Client: The target is a bacterial YdhG-like domain-containing protein: MKNAPVSTIDQYIRQAPREVQAKLKEMRAIIKSALPPETTEKISYQMPTFFLRGNLVHFAAFKNHIGFYPTPTGVSAFEKELEKYETSKGAIQFPFGKPLPAALIKRIVKYRASENLNKK

The starting minibinder is: MSIYKQAVKMAFEKYPDLKDKPLAKKVLDEFIDIADNTGLEAEEVENKLVEKYNLPPRSDIIAAFMFIAEMIEELQ

Backbone model:
């Protein structure tokens, strides 16, 4: 990433390379479709972030993939389904050359939403 | 021990390779100091440090911060 800091997910996507903007919009839409309407968007840790009683998930564009960050507990809970993806320290890599696994992403996002909604 | 120091200790236990990275110790010690002494929310302190040290999104320190934020929620 070579651009100045951004404050919204829209700004982040606009500054991404044009060839990956559609995939970033797709990722955003998949995540949003799994969440209640009170969920908000922001930038945290220099990444697009969804917030629901705390940070929920993040995502970012890299050279060859989208990085999806549902936190370590989100990764651990779906370890078996994630075996075919590169994963590390709370991050999952979705290559640009393959379709996003929308159903899996939605399940992970719903799991994280449940965790946040059950916190005191 | 403050909840911030406890969460950082848990992060080093979760990600033991952080002990081999001097920048990680420096940044996480600074996180504890600021969080203990200012009343700022943990995420605000973390994002200030991400900017200060120009940490890239793949940084092990950012992974640690995300884990720490989760642990602070559990400890409160």
């Amino acid at each position: 990433m070579k651009n100045a800091p951004v404050s919204t997910i829209d700004q982040y996507i606009r500054q991404a390379p044009r060839e990956v903007q559609a995939k970033l919009k797709e990722m955003r839409a998949i995540i949003k479709s799994a969440l209640p309407p009170e969920t908000t968007e922001k930038i945290s840790y220099q990444m697009p972030t969804f917030f629901l009683r705390g940070n929920l998930v993040h995502f970012a564009a890299f050279k060859n993939h989208i990085g999806f960050y549902p936190t370590p507990t989100g990764v651990s809970a779906f370890e078996k389904e994630l075996e075919k993806y590169e994963t590390s320290k709370g991050a999952i890599q979705f290559p640009f050359g393959k379709p996003l696994p929308a159903a899996l992403i939605k399940r992970i996002v719903k799991y994280r939403a449940s965790e946040n909604l059950n916190k005191k | 021990m403050s909840i911030y120091k406890q969460a950082v200790k848990m992060a080093f236990e979760k990600y033991p390779d952080l002990k081999d990275k001097p920048l990680a110790k420096k940044v996480l010690d600074e996180f504890i100091d600021i969080a203990d002494n200012t009343g700022l929310e943990a995420e605000e302190v973390e994002n200030k440090l991400v900017e200060k040290y120009n940490l890239p999104p793949r940084s092990d320190i950012i992974a640690a911060f995300m884990f720490i934020a989760e642990m602070i929620e559990e400890l409160q």

Consultant: All structures and effects I describe come from computer prediction, so real binding may differ.

Client: Compare the Met66Ile mutant with the starting design, our template: which binds more tightly?

Consultant: Neither; they are predicted to be equivalent. In binder helix 5, isoleucine rests against target Tyr45, His58 and Tyr69 as methionine does, so either hydrophobic shape seems to suit this aromatic patch. The template stays.

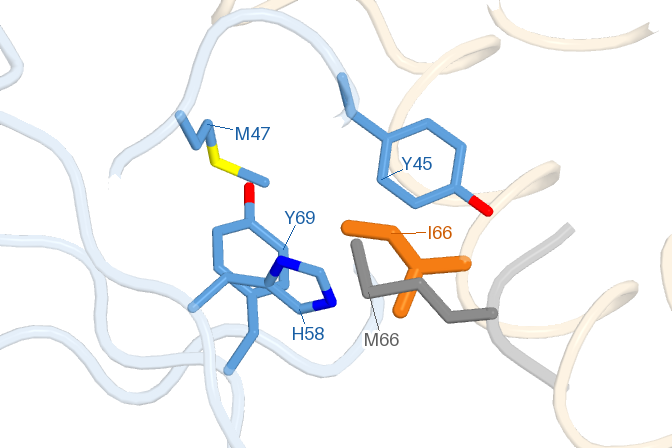
Met66Ile beside target Tyr45, His58 and Tyr69, with the old side chain gray, the new one orange and target residues blue. The close-ups each come from a single predicted structure, whose polar contacts are dashed; the discussion ignores those that don't recur across predictions.

Client: Could Ile62Val, Met66Ile and Ala69Asn together weaken the interaction?

Consultant: Unlikely; they should strengthen it, and this mutant becomes the template. In helix 5, Val62 keeps contact with target Tyr45, Ile66 trades target Tyr69 for Thr71, and Asn69 grazes target Asn55 as well as Tyr45. Met66Ile alone is neutral, so the gain presumably needs at least one of the others.

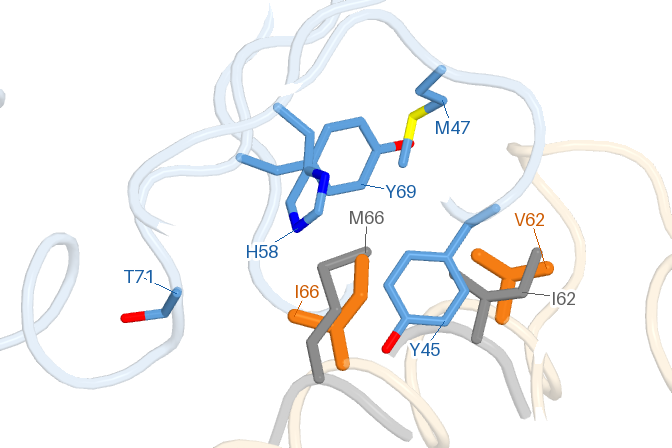
Met66Ile and Ile62Val near target Tyr45, His58 and Thr71.

Client: Would Asn47Thr make the binder better?

Consultant: Probably not; the prediction is worse. From helix 4, Asn47 hydrogen-bonds to target Ser44 and the backbone of Tyr45. Threonine holds no steady contact, probably because its shorter side chain cannot reach those partners.

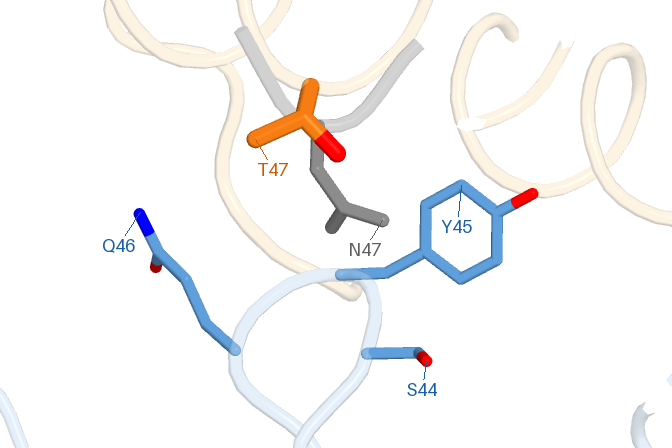
Asn47Thr beside target Ser44, Tyr45 and Gln46.

Client: Do Phe65Leu, Ile66Val and Glu74Arg weaken binding?

Consultant: Yes, greatly, in the model. Leu65 still meets target Tyr45, but Val66 loses target His58 and Thr71, and Arg74 only brushes target Thr73. Binder Val62 also lets go of Tyr45. Smaller side chains may leave helix 5 loosely packed, though no single mutation can be blamed.

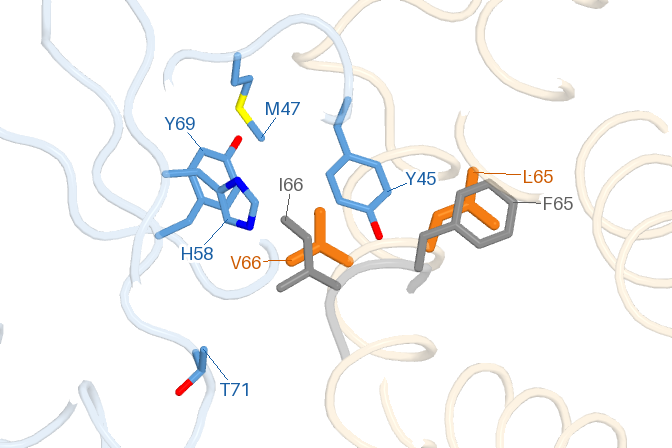
Ile66Val and Phe65Leu near target Tyr45, His58 and Thr71.

Client: How should Arg58Asp rank against the template?

Consultant: Above it in predicted binding, so we carry it forward. Both residues lie against target Phe62 from the loop before helix 5, and binder Asn47 actually loses its bond to target Ser44. The contacts don't explain the gain; shedding a long, positive side chain may help.

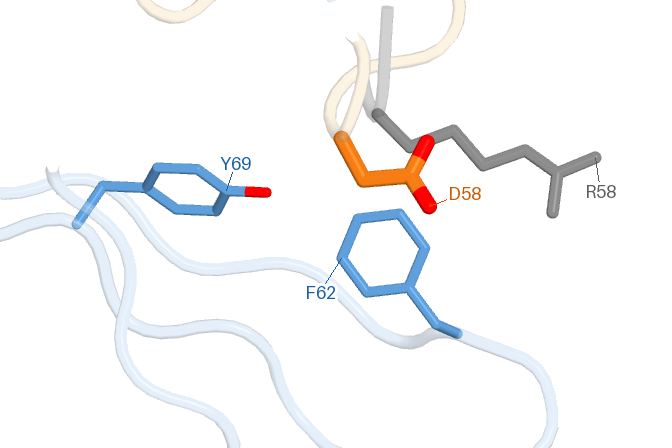
Arg58Asp beside target Phe62 and Tyr69.

Client: True or false: Asp17Tyr, Pro57Phe and Val62Trp together change binding very little.

Consultant: False; predicted binding deteriorates sharply, with no reliable placement of the binder. In the template, Asp17 in helix 2 pairs with target Lys89, loop residue Pro57 sits against target Met47 and Phe62, and Val62 meets target Tyr45. Bulky aromatics may crowd these sites.

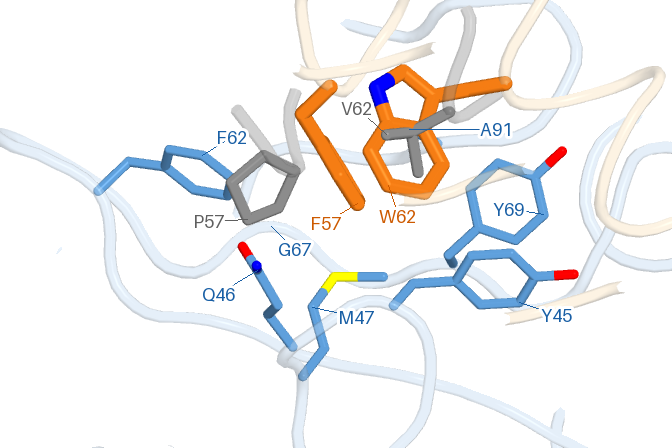
Pro57Phe and Val62Trp near target Tyr45, Met47 and Phe62.

Client: Which binds more tightly, the template or a mutant with Leu18Val, Asn47Leu and Asp58Tyr?

Consultant: The template is predicted to. Val18 just grazes target Lys89, and Leu47 touches target Tyr45 but cannot hydrogen-bond to its backbone. Tyr58 spreads across target Phe62, His65, Tyr69 and nearby residues, yet the binder shifts, and its Glu43 loses target Lys42 and Asn55. The added contact apparently fails to repay those polar losses.

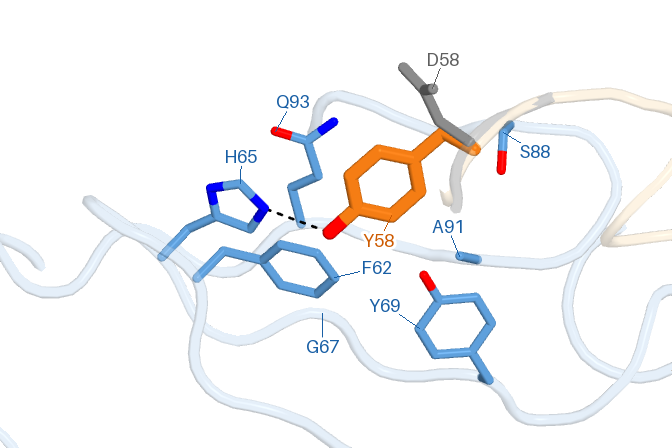
Asp58Tyr near target Phe62, His65 and Tyr69, with the old binder laid onto the new pose.

Client: Could Lys21Gln, Asp58Glu and Glu70Asn weaken the interaction?

Consultant: Yes, they likely do. Gln21 removes a positive loop charge near target Lys89, and Glu58 still meets target Phe62. In helix 5, however, Asn70 loses the glutamate's hydrogen bond to target Thr73 and only skims that loop, a plausible but unisolated cause.

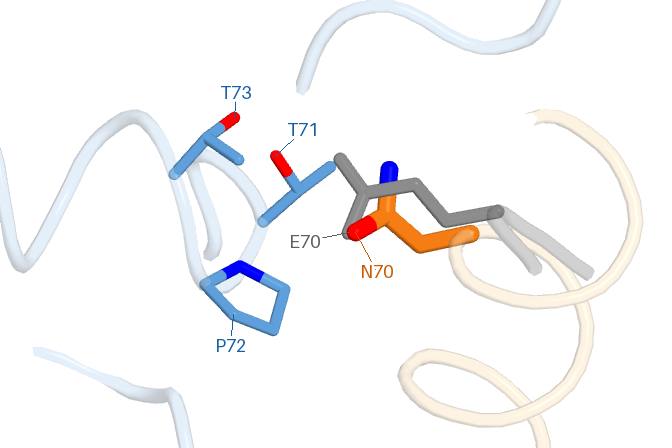
Glu70Asn beside target Thr71, Pro72 and Thr73.

Client: Would Lys25Arg improve the binder?

Consultant: Probably not; predicted binding looks unchanged. This helix 3 position keeps its charge and has no lasting target contact either way.

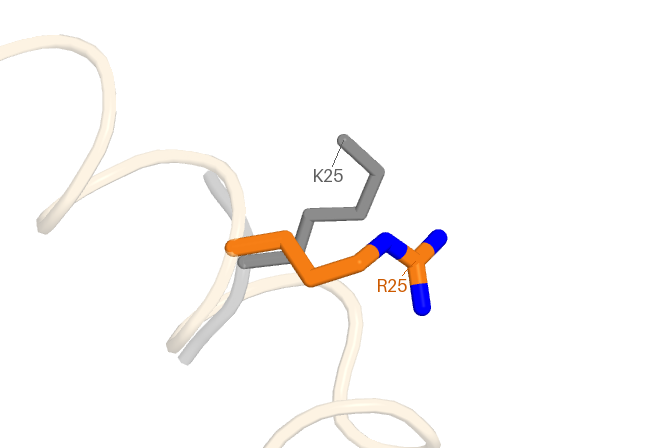
Lys25Arg, with no target residue close enough to draw.

Client: Does Tyr15Gln weaken binding?

Consultant: Yes, according to the model. The loop residue Tyr15 leans on target Lys89, whereas glutamine hardly reaches it. A broad ring probably makes a better surface for lysine's hydrocarbon stem.

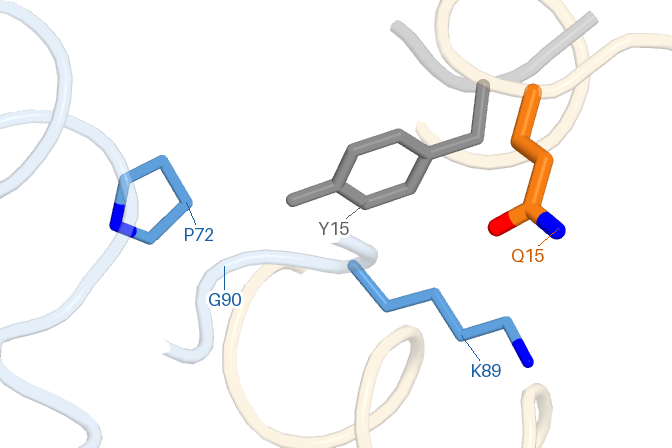
Tyr15Gln near target Pro72, Lys89 and Gly90.

Client: How should a mutant with Glu46Met, Asp58Asn and Ile66Glu rank?

Consultant: Far below the template in predicted binding, with no trustworthy pose. Methionine cannot keep the hydrogen bond from Glu46, in helix 4, to target Tyr45. Glu66 would put a charge where isoleucine packs against Tyr45 and His58. Either could be costly, while Asn58 is a milder change beside target Phe62.

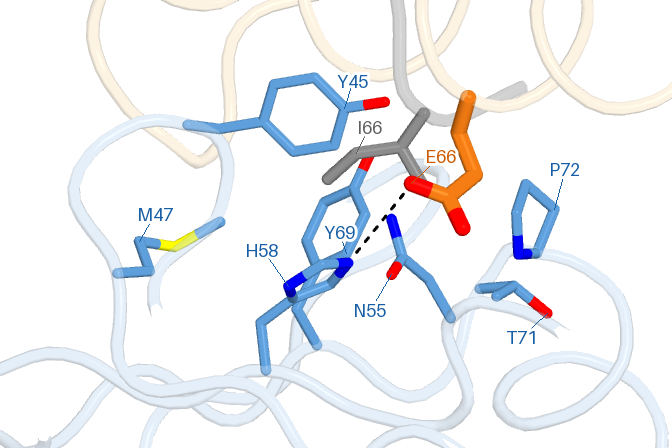
Ile66Glu among target Tyr45, His58, Tyr69 and Thr71.

Client: True or false: Asp36Glu, Ile68Met and Glu73Asp change binding very little.

Consultant: False; predicted binding improves, giving us a new template. Binder positions 36 and 68, in helices 3 and 5, make no steady target contact, and Asp73 gives up a salt bridge to target Lys119. Binder Asn47 regains its bond to target Ser44, but the local contacts offer no explanation.

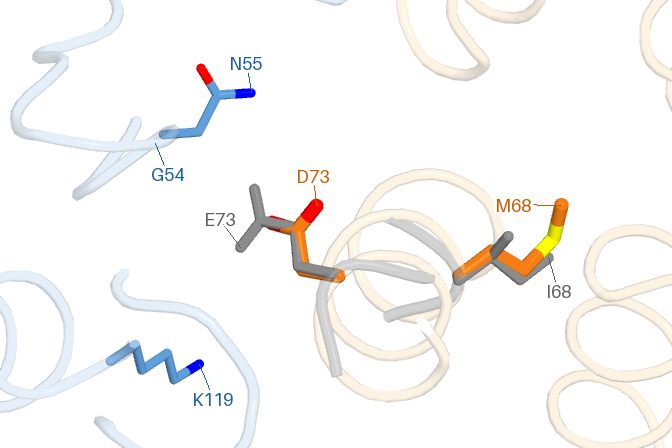
Glu73Asp and Ile68Met, shown with target Gly54, Asn55 and Lys119.

Client: Compare a mutant carrying Tyr15Phe, Glu70Asp and Glu74Ala with the template: which binds more tightly?

Consultant: Neither, by prediction, so the template stays. Phe15 only brushes target Pro72 and Lys89, Asp70 exchanges a hydrogen bond with target Thr73 for a salt bridge with Lys119, and Ala74 drops a faint Lys119 contact. Binder Lys14 engages Pro72 and Lys89, while binder Asp17 and Asp60 release Lys89. Gains and losses may cancel.

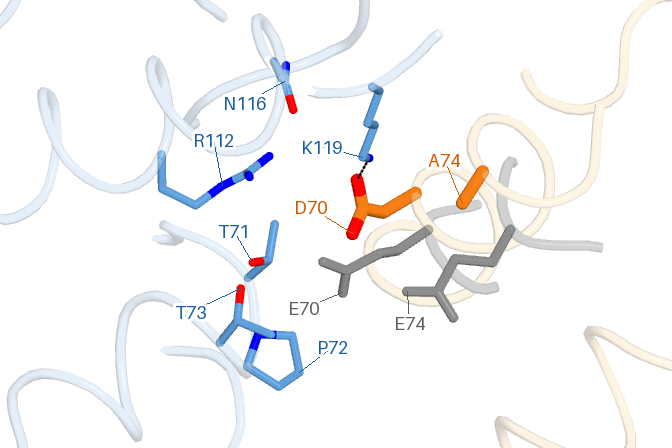
Glu70Asp and Glu74Ala near target Thr73, Arg112 and Lys119.

Client: Could Lys14Met, Lys48Met and Met71Lys weaken the interaction?

Consultant: Unlikely; they should strengthen it, and we keep them. Unlike the template's lysine, Met14 in helix 1 settles against target Pro72 and Lys89, with a backbone hydrogen bond to the latter. Binder Asp17 and Asp60 lose their salt bridges to Lys89, and positions 48 and 71 make no steady contact. Uncharged packing beside the target's lysine is an appealing explanation, but Lys14Met is not tested alone.

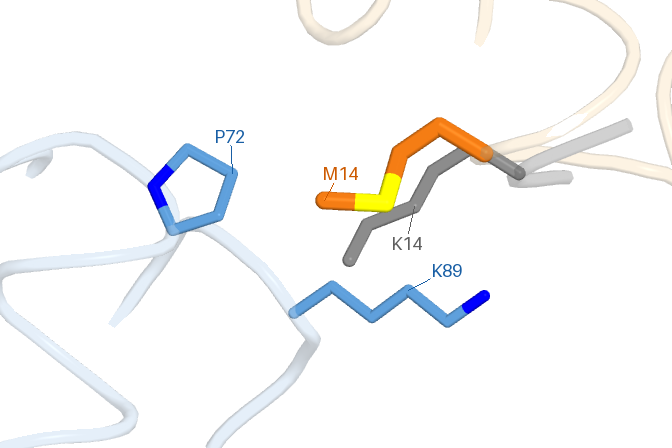
Lys14Met beside target Pro72 and Lys89.

Client: Would Glu43Arg make the binder better?

Consultant: Probably not; the prediction is far worse. Glu43 in helix 4 forms a salt bridge with target Lys42 and hydrogen-bonds to Ser44 and Asn55. Arginine abandons them for target Phe51, and binder Asn47 loses its Ser44 bond too. Reversing the charge near Lys42 probably dismantles this network.

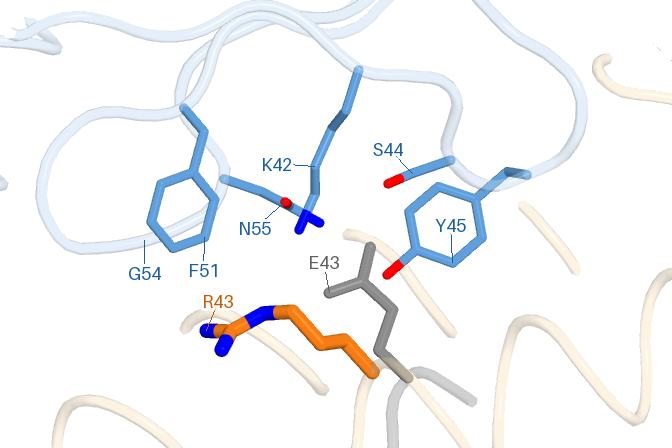
Glu43Arg near target Lys42, Ser44, Phe51 and Asn55.

Client: Do Glu46Lys, Glu70Tyr and Asp73Val weaken binding?

Consultant: Yes, severely in the prediction, which yields no dependable pose. In the template, Glu46 hydrogen-bonds to target Tyr45, Glu70 now pairs with target Arg112, and Asp73 grazes target Lys119. Removing these acids may spoil the match to the target's positive residues, though their shares are unknown.

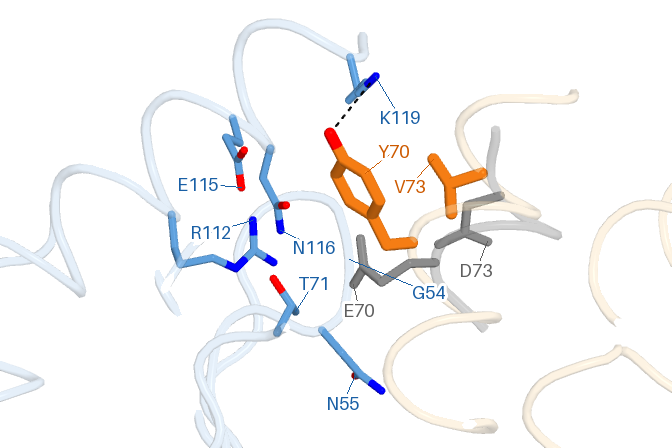
Glu70Tyr and Asp73Val near target Thr71, Arg112 and Lys119.

Client: How should Asp58Asn alone rank?

Consultant: Level with the template in predicted binding, so Asp58 stays. Asparagine meets target Phe62 just as aspartate does. Negative charge thus seems unnecessary here, and the earlier loss with Glu46Met and Ile66Glu probably comes from one or both of those.

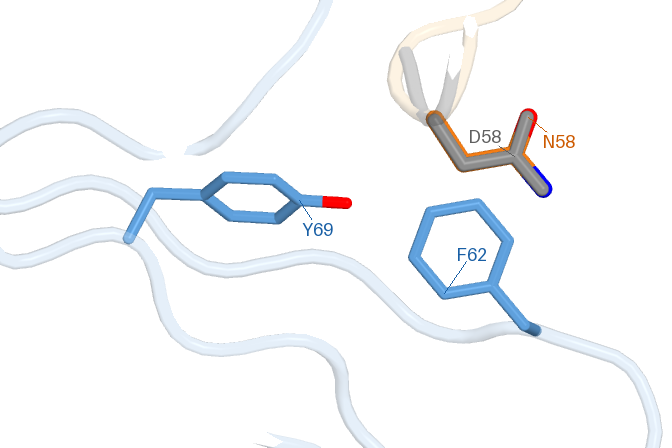
Asp58Asn beside target Phe62 and Tyr69.

Client: True or false: Asn47Ala, Pro57Asn and Ile66Val change binding very little.

Consultant: False; predicted binding falls steeply, and the binder's position becomes uncertain. Ala47 lacks the amide that bonds to target Ser44 and Tyr45, Asn57 replaces a rigid ring against target Met47 and Phe62, and Val66 offers less bulk toward target His58. Any of these could contribute.

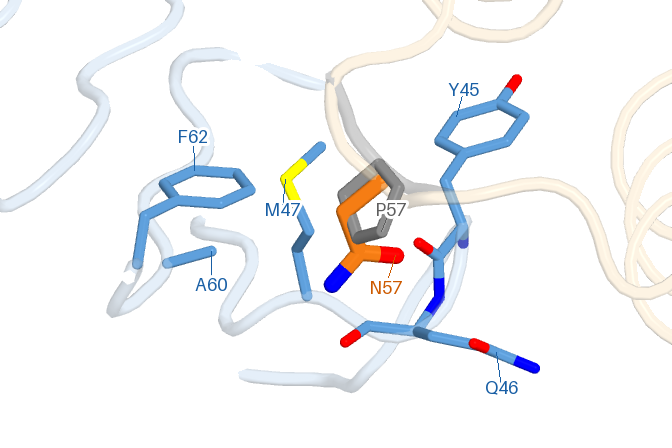
Pro57Asn near target Met47 and Phe62, with the mutant laid onto the template's pose.

Client: Which design is best overall?

Consultant: The last template, with a confidently modelled interface and far better predicted binding than the start. It carries Lys14Met, Asp36Glu, Lys48Met, Arg58Asp, Ile62Val, Met66Ile, Ile68Met, Ala69Asn, Met71Lys and Glu73Asp.

Its sequence is: MSIYKQAVKMAFEMYPDLKDKPLAKKVLDEFIDIAENTGLEAEEVENMLVEKYNLPPDSDIVAAFIFMNEKIDELQ

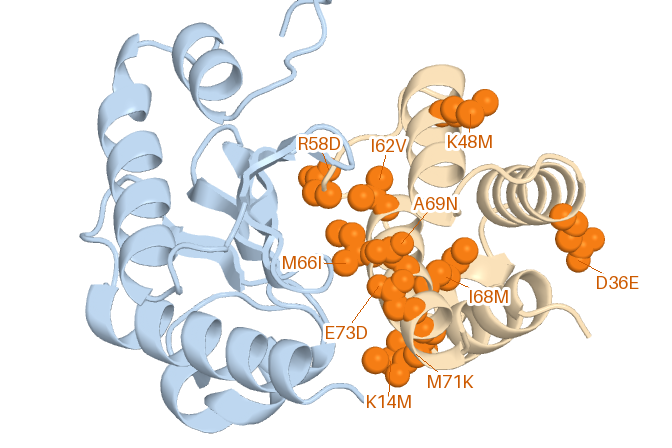
The final complex, with the target pale blue, the binder pale orange and side chains that differ from the start as orange spheres.

Client: What does this target want from a binder?

Consultant: The predictions favor surrounding target Tyr45 with polar and hydrophobic partners. On the polar side, binder Glu43 engages target Lys42, Ser44 and Asn55, while binder Glu46 and Asn47 hydrogen-bond to Tyr45. On the other, binder Val62, Phe65 and isoleucine or methionine at 66 pack against it.

Around that core, they favor binder Pro57 and a short aspartate or asparagine at 58 against target Phe62, Met14 and Tyr15 against target Lys89, and an acid at 70 near target Arg112 or Lys119.

They argue against arginine at binder position 43, threonine at 47 and glutamine at 15. Less certainly, since these come only in combinations, avoid bulky aromatics at 57, 58 or 62, valine or a charge at 66, and losing the acids at 46 and 70.